AsnC is a regulatory protein from Actinomycetes. The site targeted here consisted of a beta strand and the face of a helix beside it, offering a binder both backbone hydrogen bonds and a patch of nonpolar side chains.

The target sequence was: MLNIDQLDVELLRLLERDARTGVVELSTTLGISRNTVQARIRRLEESGLISGYRPEFDLTKAGLVVQAFIALETEQDSLKKIIEQLVAIPQVLEVHVITGREDLLVRVATATQPDLQMLVERIVGFAGVVHSNTALTLTTPVPHRAVPPLADMAKDTGWGRSTAAPRG

The starting design was a 65-residue minibinder: RSLEVVTINAGEGGDTVESAAEKLEKAFKGSIVAPVAVSVDPNPEDIDFFNRVIDITFELKDKYQ

The predicted pose of the binder on its target:
Amino acid sequence: MLNIDQLDVELLRLLERDARTGVVELSTTLGISRNTVQARIRRLEESGLISGYRPEFDLTKAGLVVQAFIALETEQDSLKKIIEQLVAIPQVLEVHVITGREDLLVRVATATQPDLQMLVERIVGFAGVVHSNTALTLTTPVPHRAVPPLADMAKDTGWGRSTAAPRG
Amino acid sequence: RSLEVVTINAGEGGDTVESAAEKLEKAFKGSIVAPVAVSVDPNPEDIDFFNRVIDITFELKDKYQ
């Protein structure tokens, strides 16, 4: 099990805000040596907690302003084929296999309302789809983020009531 | 306060276009946060209903935002 401490959390906060932040700036901001910054980042990368670095896109600025989640109920033995068909659709951003009435949760983005309507008609028409529920995304008050739960997991690690910090 | 969804269902026992429009207008005029969800089966009548409800949703969104 990966054990992250408060320093790891602060490092991750800065990187989540701007992953291009250099080692010198991270060192200065956190008050630790550049060697410590590099060692911590390497450990987080090698453990797989930092799984990679990718630009973050604002699809709204690209004109993909109509976003929705489509939940699908599928017939037995159709799930894999439906997933393969979904993968072929560029407007499909994510596909999740879920529990409950529906089997799949599909996140989509389109440029226009008619594009969404056509997309839903196409997906619902796949062989084996028996029911669908389309939920429009009106706003996204809390966008995707990962550091807050990591910080919560680490709140009592290596920091307790001690005034001494690990030597870095 | 839990999230509430304006649920609109096609087919027998579901909404008409008129009842869907009433639900949507109430939600957009009101102070409650109500995401819009539309349930349909794969048949031409349900798809037509879906399309009409989506049209109304976007008209009301433009009107009240």

All structures and mutational effects below were predicted by computer rather than measured.

The binder's second strand, V36 to V40, paired with the target's strand from S132 to L136. After a short loop, the binder's second helix lay across target Q113, Q117, V120, E121 and V124. Throughout, residues numbered 66 or higher are the target's, and the rest are the binder's. Each mutant was built on and compared with the incumbent, the best design up to that point.

The first mutant was A37S, and it was predicted to bind more loosely than the starting design. A37, in the pairing strand, had rested against target A135. Serine adds a hydroxyl that may have been poorly accommodated in this background, but the mutant could not be placed reliably on the target, so its contacts were unknown.

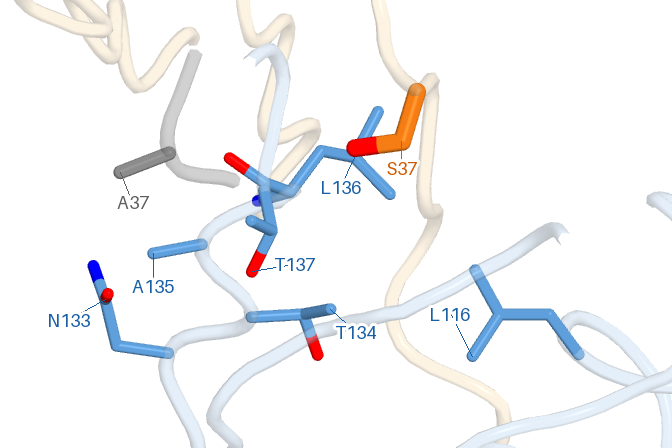
A37S overlaid on the earlier pose near target N133 and A135, with the old side chain gray, the new one orange and target residues blue. Dashes in these pictures mark polar contacts in a single prediction; the text goes by what most predictions agree on, which may be fewer bonds.

As a result of A37L and D41V, predicted affinity decreased. Leucine put bulk where a small alanine had met target A135, and valine could not reproduce the hydrogen bond from loop residue D41 to target H131. With no dependable model of the complex, either could have been responsible.

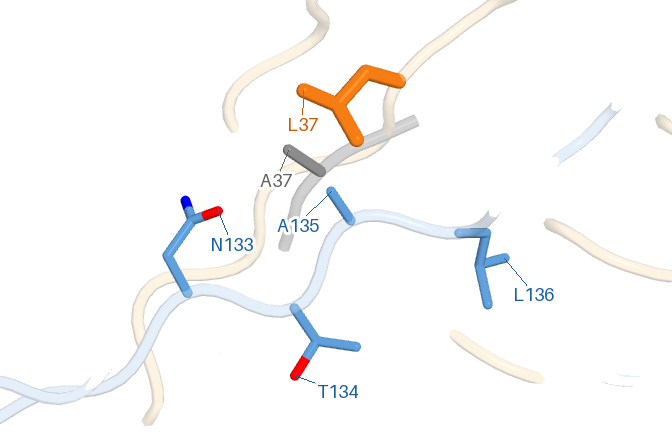
A37L overlaid on the earlier pose, beside target N133 to L136.

Following V38I, D55I and F58L, the modelled complex showed impaired binding. V38 had paired its backbone with target T134. On the second helix, D55 had hydrogen-bonded to Q113 and Q117, while F58 had nestled against V66, Q113 and L136. Losing a polar group and an aromatic ring may have outweighed the modest strand change, though the new contacts were unresolved.

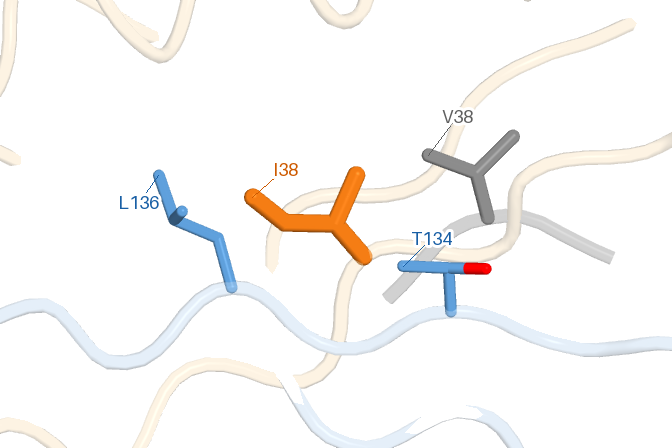
V38I with target T134 and L136.

When I47R was introduced, the computed verdict for binding was impairment. I47, early in the second helix, had leaned on target E121 and V124. Arginine might seem a natural partner for the glutamate, but no trustworthy pose emerged to support a salt bridge. A compact nonpolar side chain probably suited this spot better.

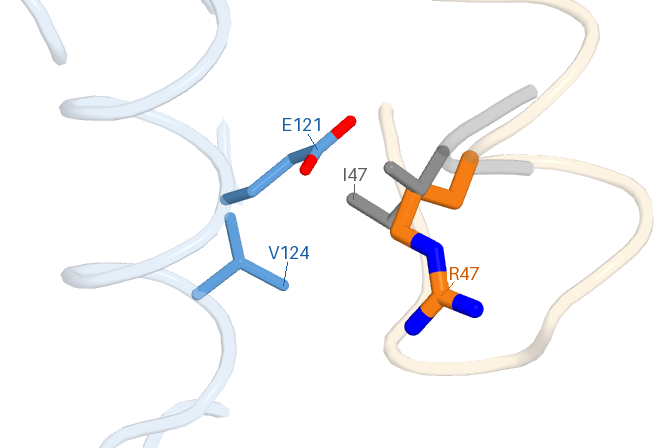
I47R with target E121 and V124.

The D55L mutant's affinity was estimated to be lower than the incumbent's. Leucine is comfortable in a helix, but its side chain cannot accept the hydrogen bonds that aspartate took from target Q113 and Q117. That loss was the likely cost, although the mutant's placement was uncertain.

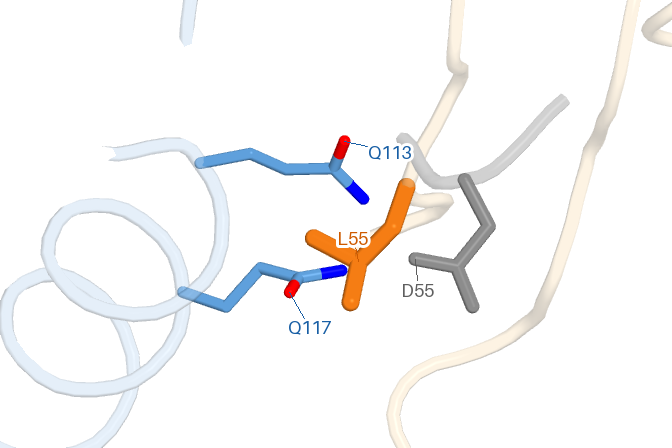
D55L overlaid on the earlier pose, beside target Q113 and Q117.

P42I and F50Y were evaluated together, and the result was a looser predicted binder with no clear pose. P42 had touched target V124 and V130 from the loop, and F50 had covered Q117, V120 and T134 from the helix. Removing proline may have loosened the loop, or tyrosine's hydroxyl may have lacked room.

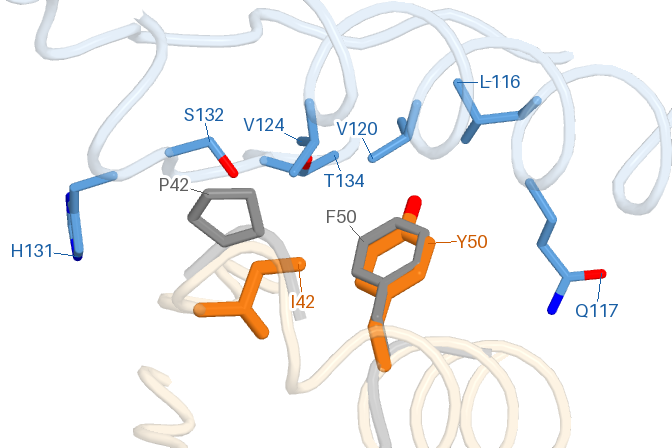
P42I and F50Y with target residues including Q117, V120, V124 and T134.

As a result of F58V, computed affinity fell. Valine is much shorter than phenylalanine and less favorable in a helix, so it probably could not span target V66, Q113 and L136 as the ring had. The model was too uncertain to confirm this.

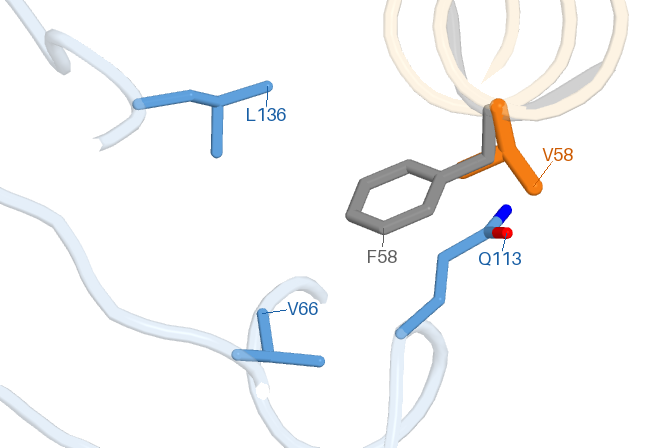
F58V overlaid on the earlier pose, beside target V66, Q113 and L136.

Following A34I and V36Q, the complex showed weaker predicted binding. Loop residue A34 had only grazed target L138, whereas V36 had paired its backbone with L136. Glutamine can make the same backbone bonds but favors strands less than valine does. Without a reliable pose, that remained only one possible cause.

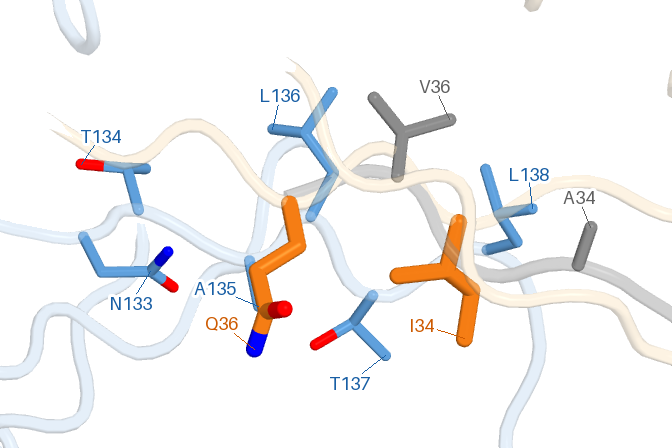
A34I and V36Q overlaid on the earlier pose, along target N133 to L138.

When F58H was introduced, the predicted verdict was impairment, and the starting design remained the incumbent. Histidine kept a ring at the position that had met target V66, Q113 and L136, but a smaller, more polar one. Its contacts could not be established, yet alongside F58V it suggested that both size and hydrophobicity mattered.

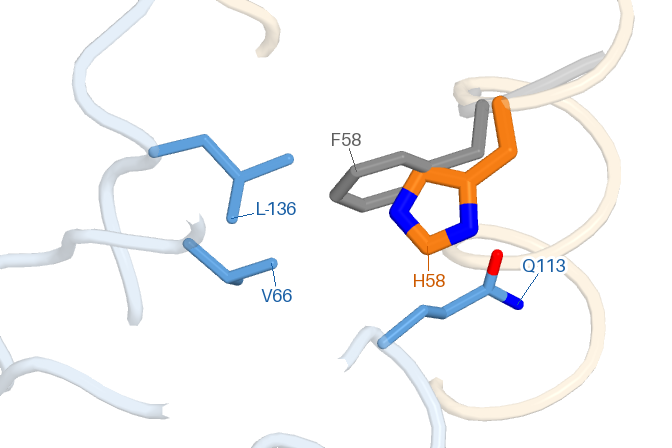
F58H overlaid on the earlier pose, beside target V66, Q113 and L136.

The affinity of the A37S and V40I mutant was estimated to be far higher than the incumbent's, and both mutations were carried forward. I40 kept valine's backbone pairing with target S132, gained a backbone hydrogen bond to H131, and reached V124 with its longer side chain. S37 traded alanine's contact with A135 for a hydrogen bond to N133.

Since A37S alone had fared worse, adding V40I made the difference, plausibly by anchoring the end of the strand against the target's helix. Whether serine helped once isoleucine was present went untested.

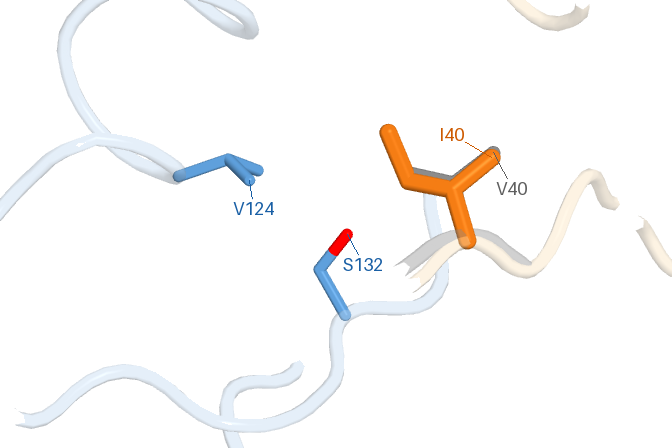
V40I with target V124 and S132.

Next came A34L, V38I and F50I, giving a binder predicted to be far looser than the new incumbent. A34 had brushed target L138, V38 had paired with T134, and F50 had lain across Q117, V120 and T134. Trading that broad ring for a branched side chain was a plausible cost, but the complex was poorly defined and the effects inseparable.

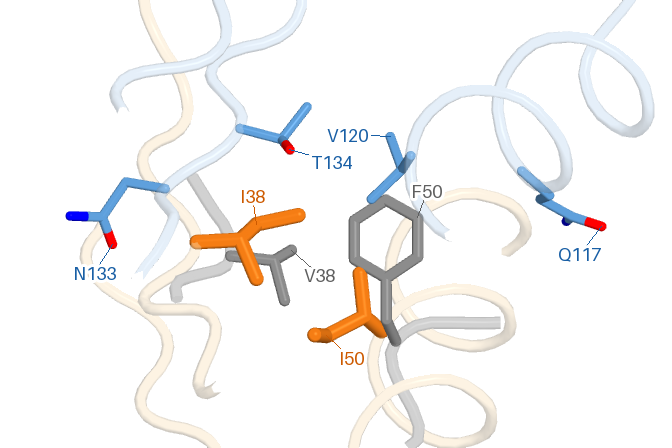
V38I and F50I with target Q117, V120, N133 and T134.

As a result of V36I, D41Y and F50S, predicted affinity dropped sharply, leaving no credible pose. Isoleucine could in principle preserve V36's pairing with target L136. However, tyrosine replaced the small acid bonded to H131, and serine was probably too small and polar to fill F50's place against V120 and its neighbors.

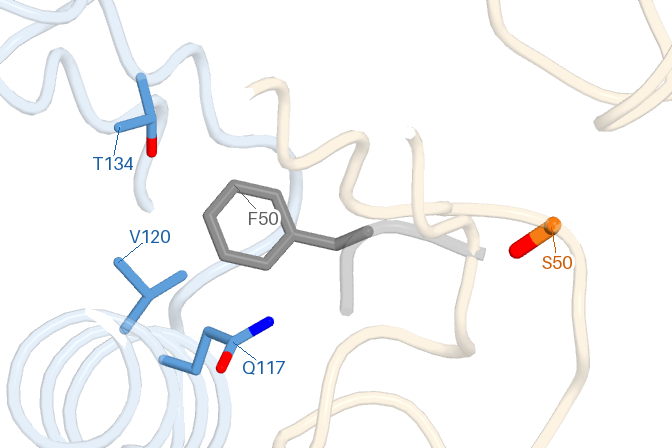
F50S overlaid on the earlier pose, beside target Q117, V120 and T134.

Following V36I, I40L and D41N, the modelled complex showed greatly impaired binding. I36 still paired with target L136, and L40 still touched V124 and paired with S132. But position 40 lost its backbone hydrogen bond to H131, N41 only skimmed V130 and H131 where aspartate had made a hydrogen bond, and the unchanged S39 lost its bond to N133. Together, these conservative swaps appeared to unsettle the polar contacts around the strand's end.

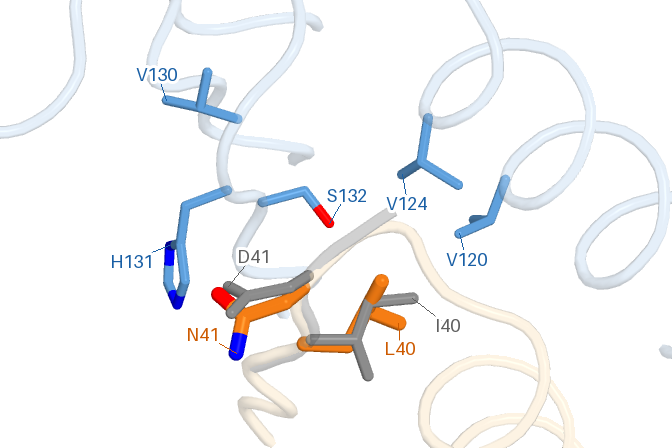
I40L and D41N with target V120, V124 and V130 to S132.

When A34V, P35A and D62E were introduced, the computed verdict was improvement, and this mutant became the incumbent. Where A34 had hardly met target L138, V34 formed a backbone hydrogen bond with it. A35 lightly touched L136 and L138, little more than proline had, and helix position 62 had no lasting contact before or after. Removing proline's rigid ring may have let the strand pairing extend, though this mutant alone could not assign the credit.

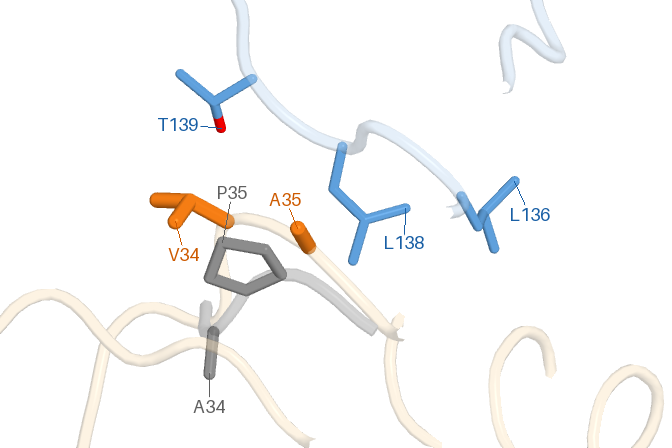
A34V and P35A near target L136, L138 and T139, with the old binder overlaid on the new pose.

The P42L mutant's affinity was estimated to be lower than the incumbent's. Leucine retained proline's contacts with target V124 and V130 and added V129, so the contacts did not explain the decline. Proline's rigidity may have been useful here, shaping the loop between strand and helix.

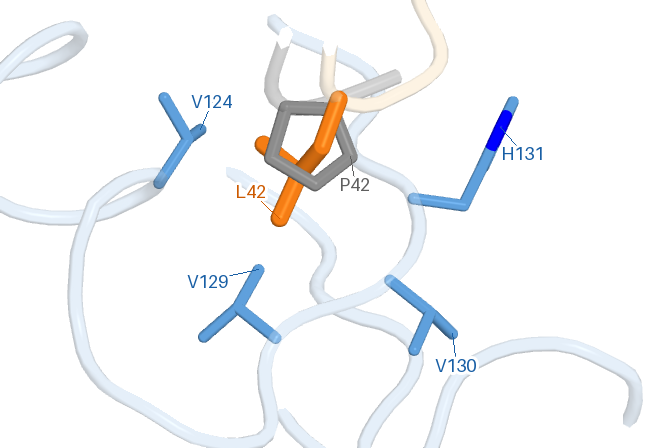
P42L with target V124, V129, V130 and H131.

V36S, I47K and F50I were evaluated together, producing a far looser predicted binder whose position was unclear. Serine may have weakened the strand where V36 had paired with target L136. Lysine put a flexible, charged chain where I47 had rested on E121, and isoleucine removed the ring covering Q117, V120 and T134. Any of them could have contributed.

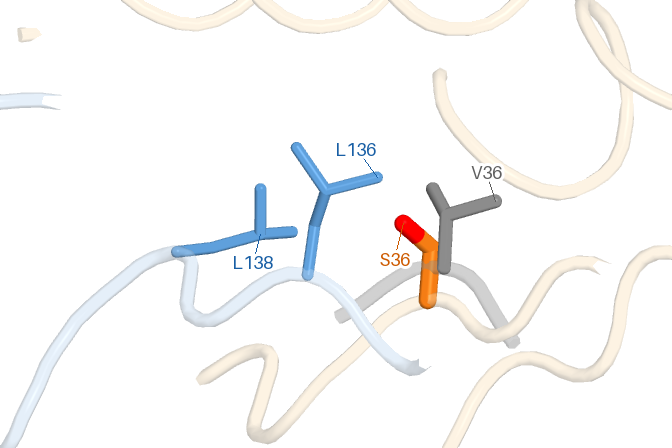
V36S with target L136 and L138.

As a result of V36Y and I40N, computed affinity decreased steeply. Both original residues had paired with the target's backbone, at L136 and S132 respectively, and I40 had also met V124. Tyrosine added bulk, and polar asparagine seemed a poor partner for that valine, but no reliable structure distinguished these explanations.

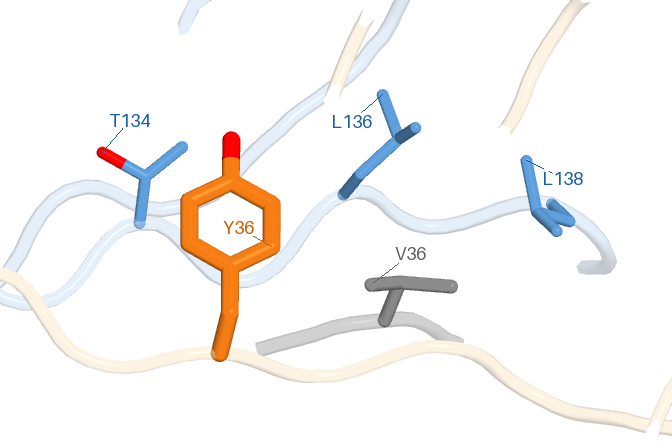
V36Y overlaid on the earlier pose, beside target T134, L136 and L138.

Following R1H, I8V and N9D, predicted binding was essentially unchanged, and the incumbent stayed. These positions, at the binder's N-terminus and in its first strand, had no persistent contact with the target before or after, which probably explained the indifference.

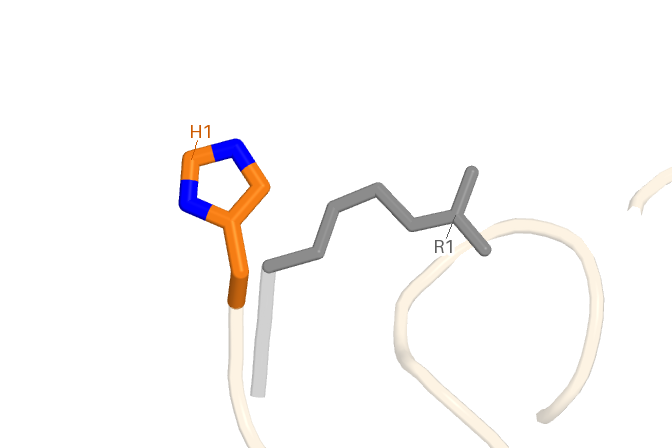
R1H, with no target residue near enough to be drawn.

When V34A was introduced, the predicted verdict was improvement, and the mutation was kept. The restored alanine retained the backbone hydrogen bond to target L138 and added one to T139, perhaps because a smaller side chain let the loops lie closer. Valine had therefore not been needed for the earlier gain. That left P35A and D62E, with P35A the likelier contributor given its location.

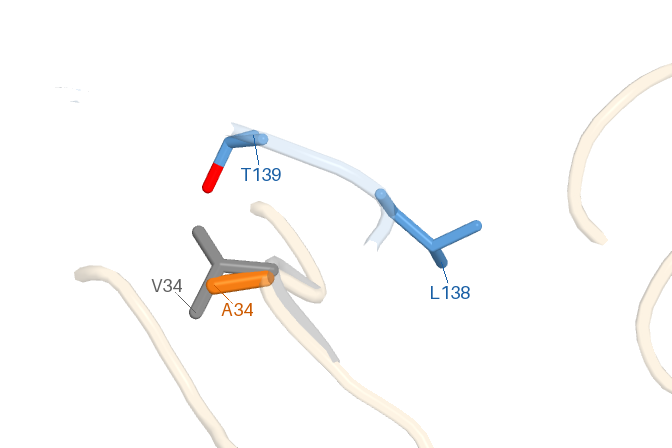
V34A with target L138 and T139.

The best design overall thus carried P35A, A37S, V40I and D62E. It was predicted to bind far better than the start, with a confidently modelled interface.

Its sequence was: RSLEVVTINAGEGGDTVESAAEKLEKAFKGSIVAAVSVSIDPNPEDIDFFNRVIDITFELKEKYQ

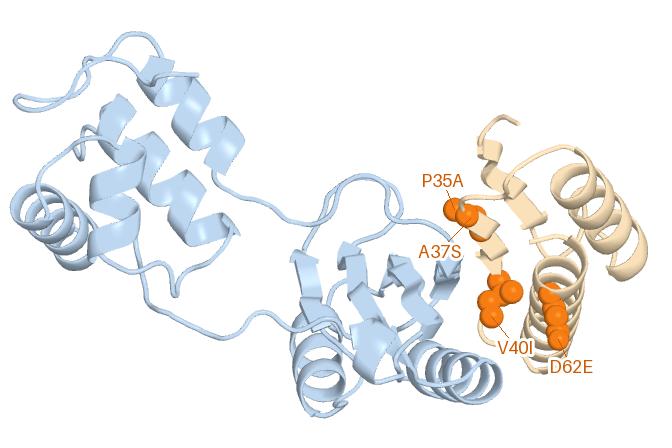
The whole final complex, with the target pale blue, the binder pale orange and side chains that differ from the start as orange spheres.

Against this target, the predictions favored a binder that paired backbone to backbone along S132 to T139, using positions 34, 36, 38 and 40. The preferred segment had small alanines at 34 and 35, strand-forming valines at 36 and 38, and isoleucine at 40 to reach target V124. Short polar side chains completed it, with S37 and S39 bonding to N133 and D41 to H131. Binder F28, V33 and K61 gathered around target L138, though their importance was untested.

Beyond the strand, the predictions favored proline at 42, nonpolar isoleucine at 47, aspartate at 55 for the target's Q113 and Q117, and phenylalanines at 50 and 58, although F50 was only ever changed alongside other residues. They disfavored a smaller or more polar residue at 58, a positive charge at 47, a hydrophobic replacement at 55, and combinations that disturbed the hydrogen bonds around target H131 and N133.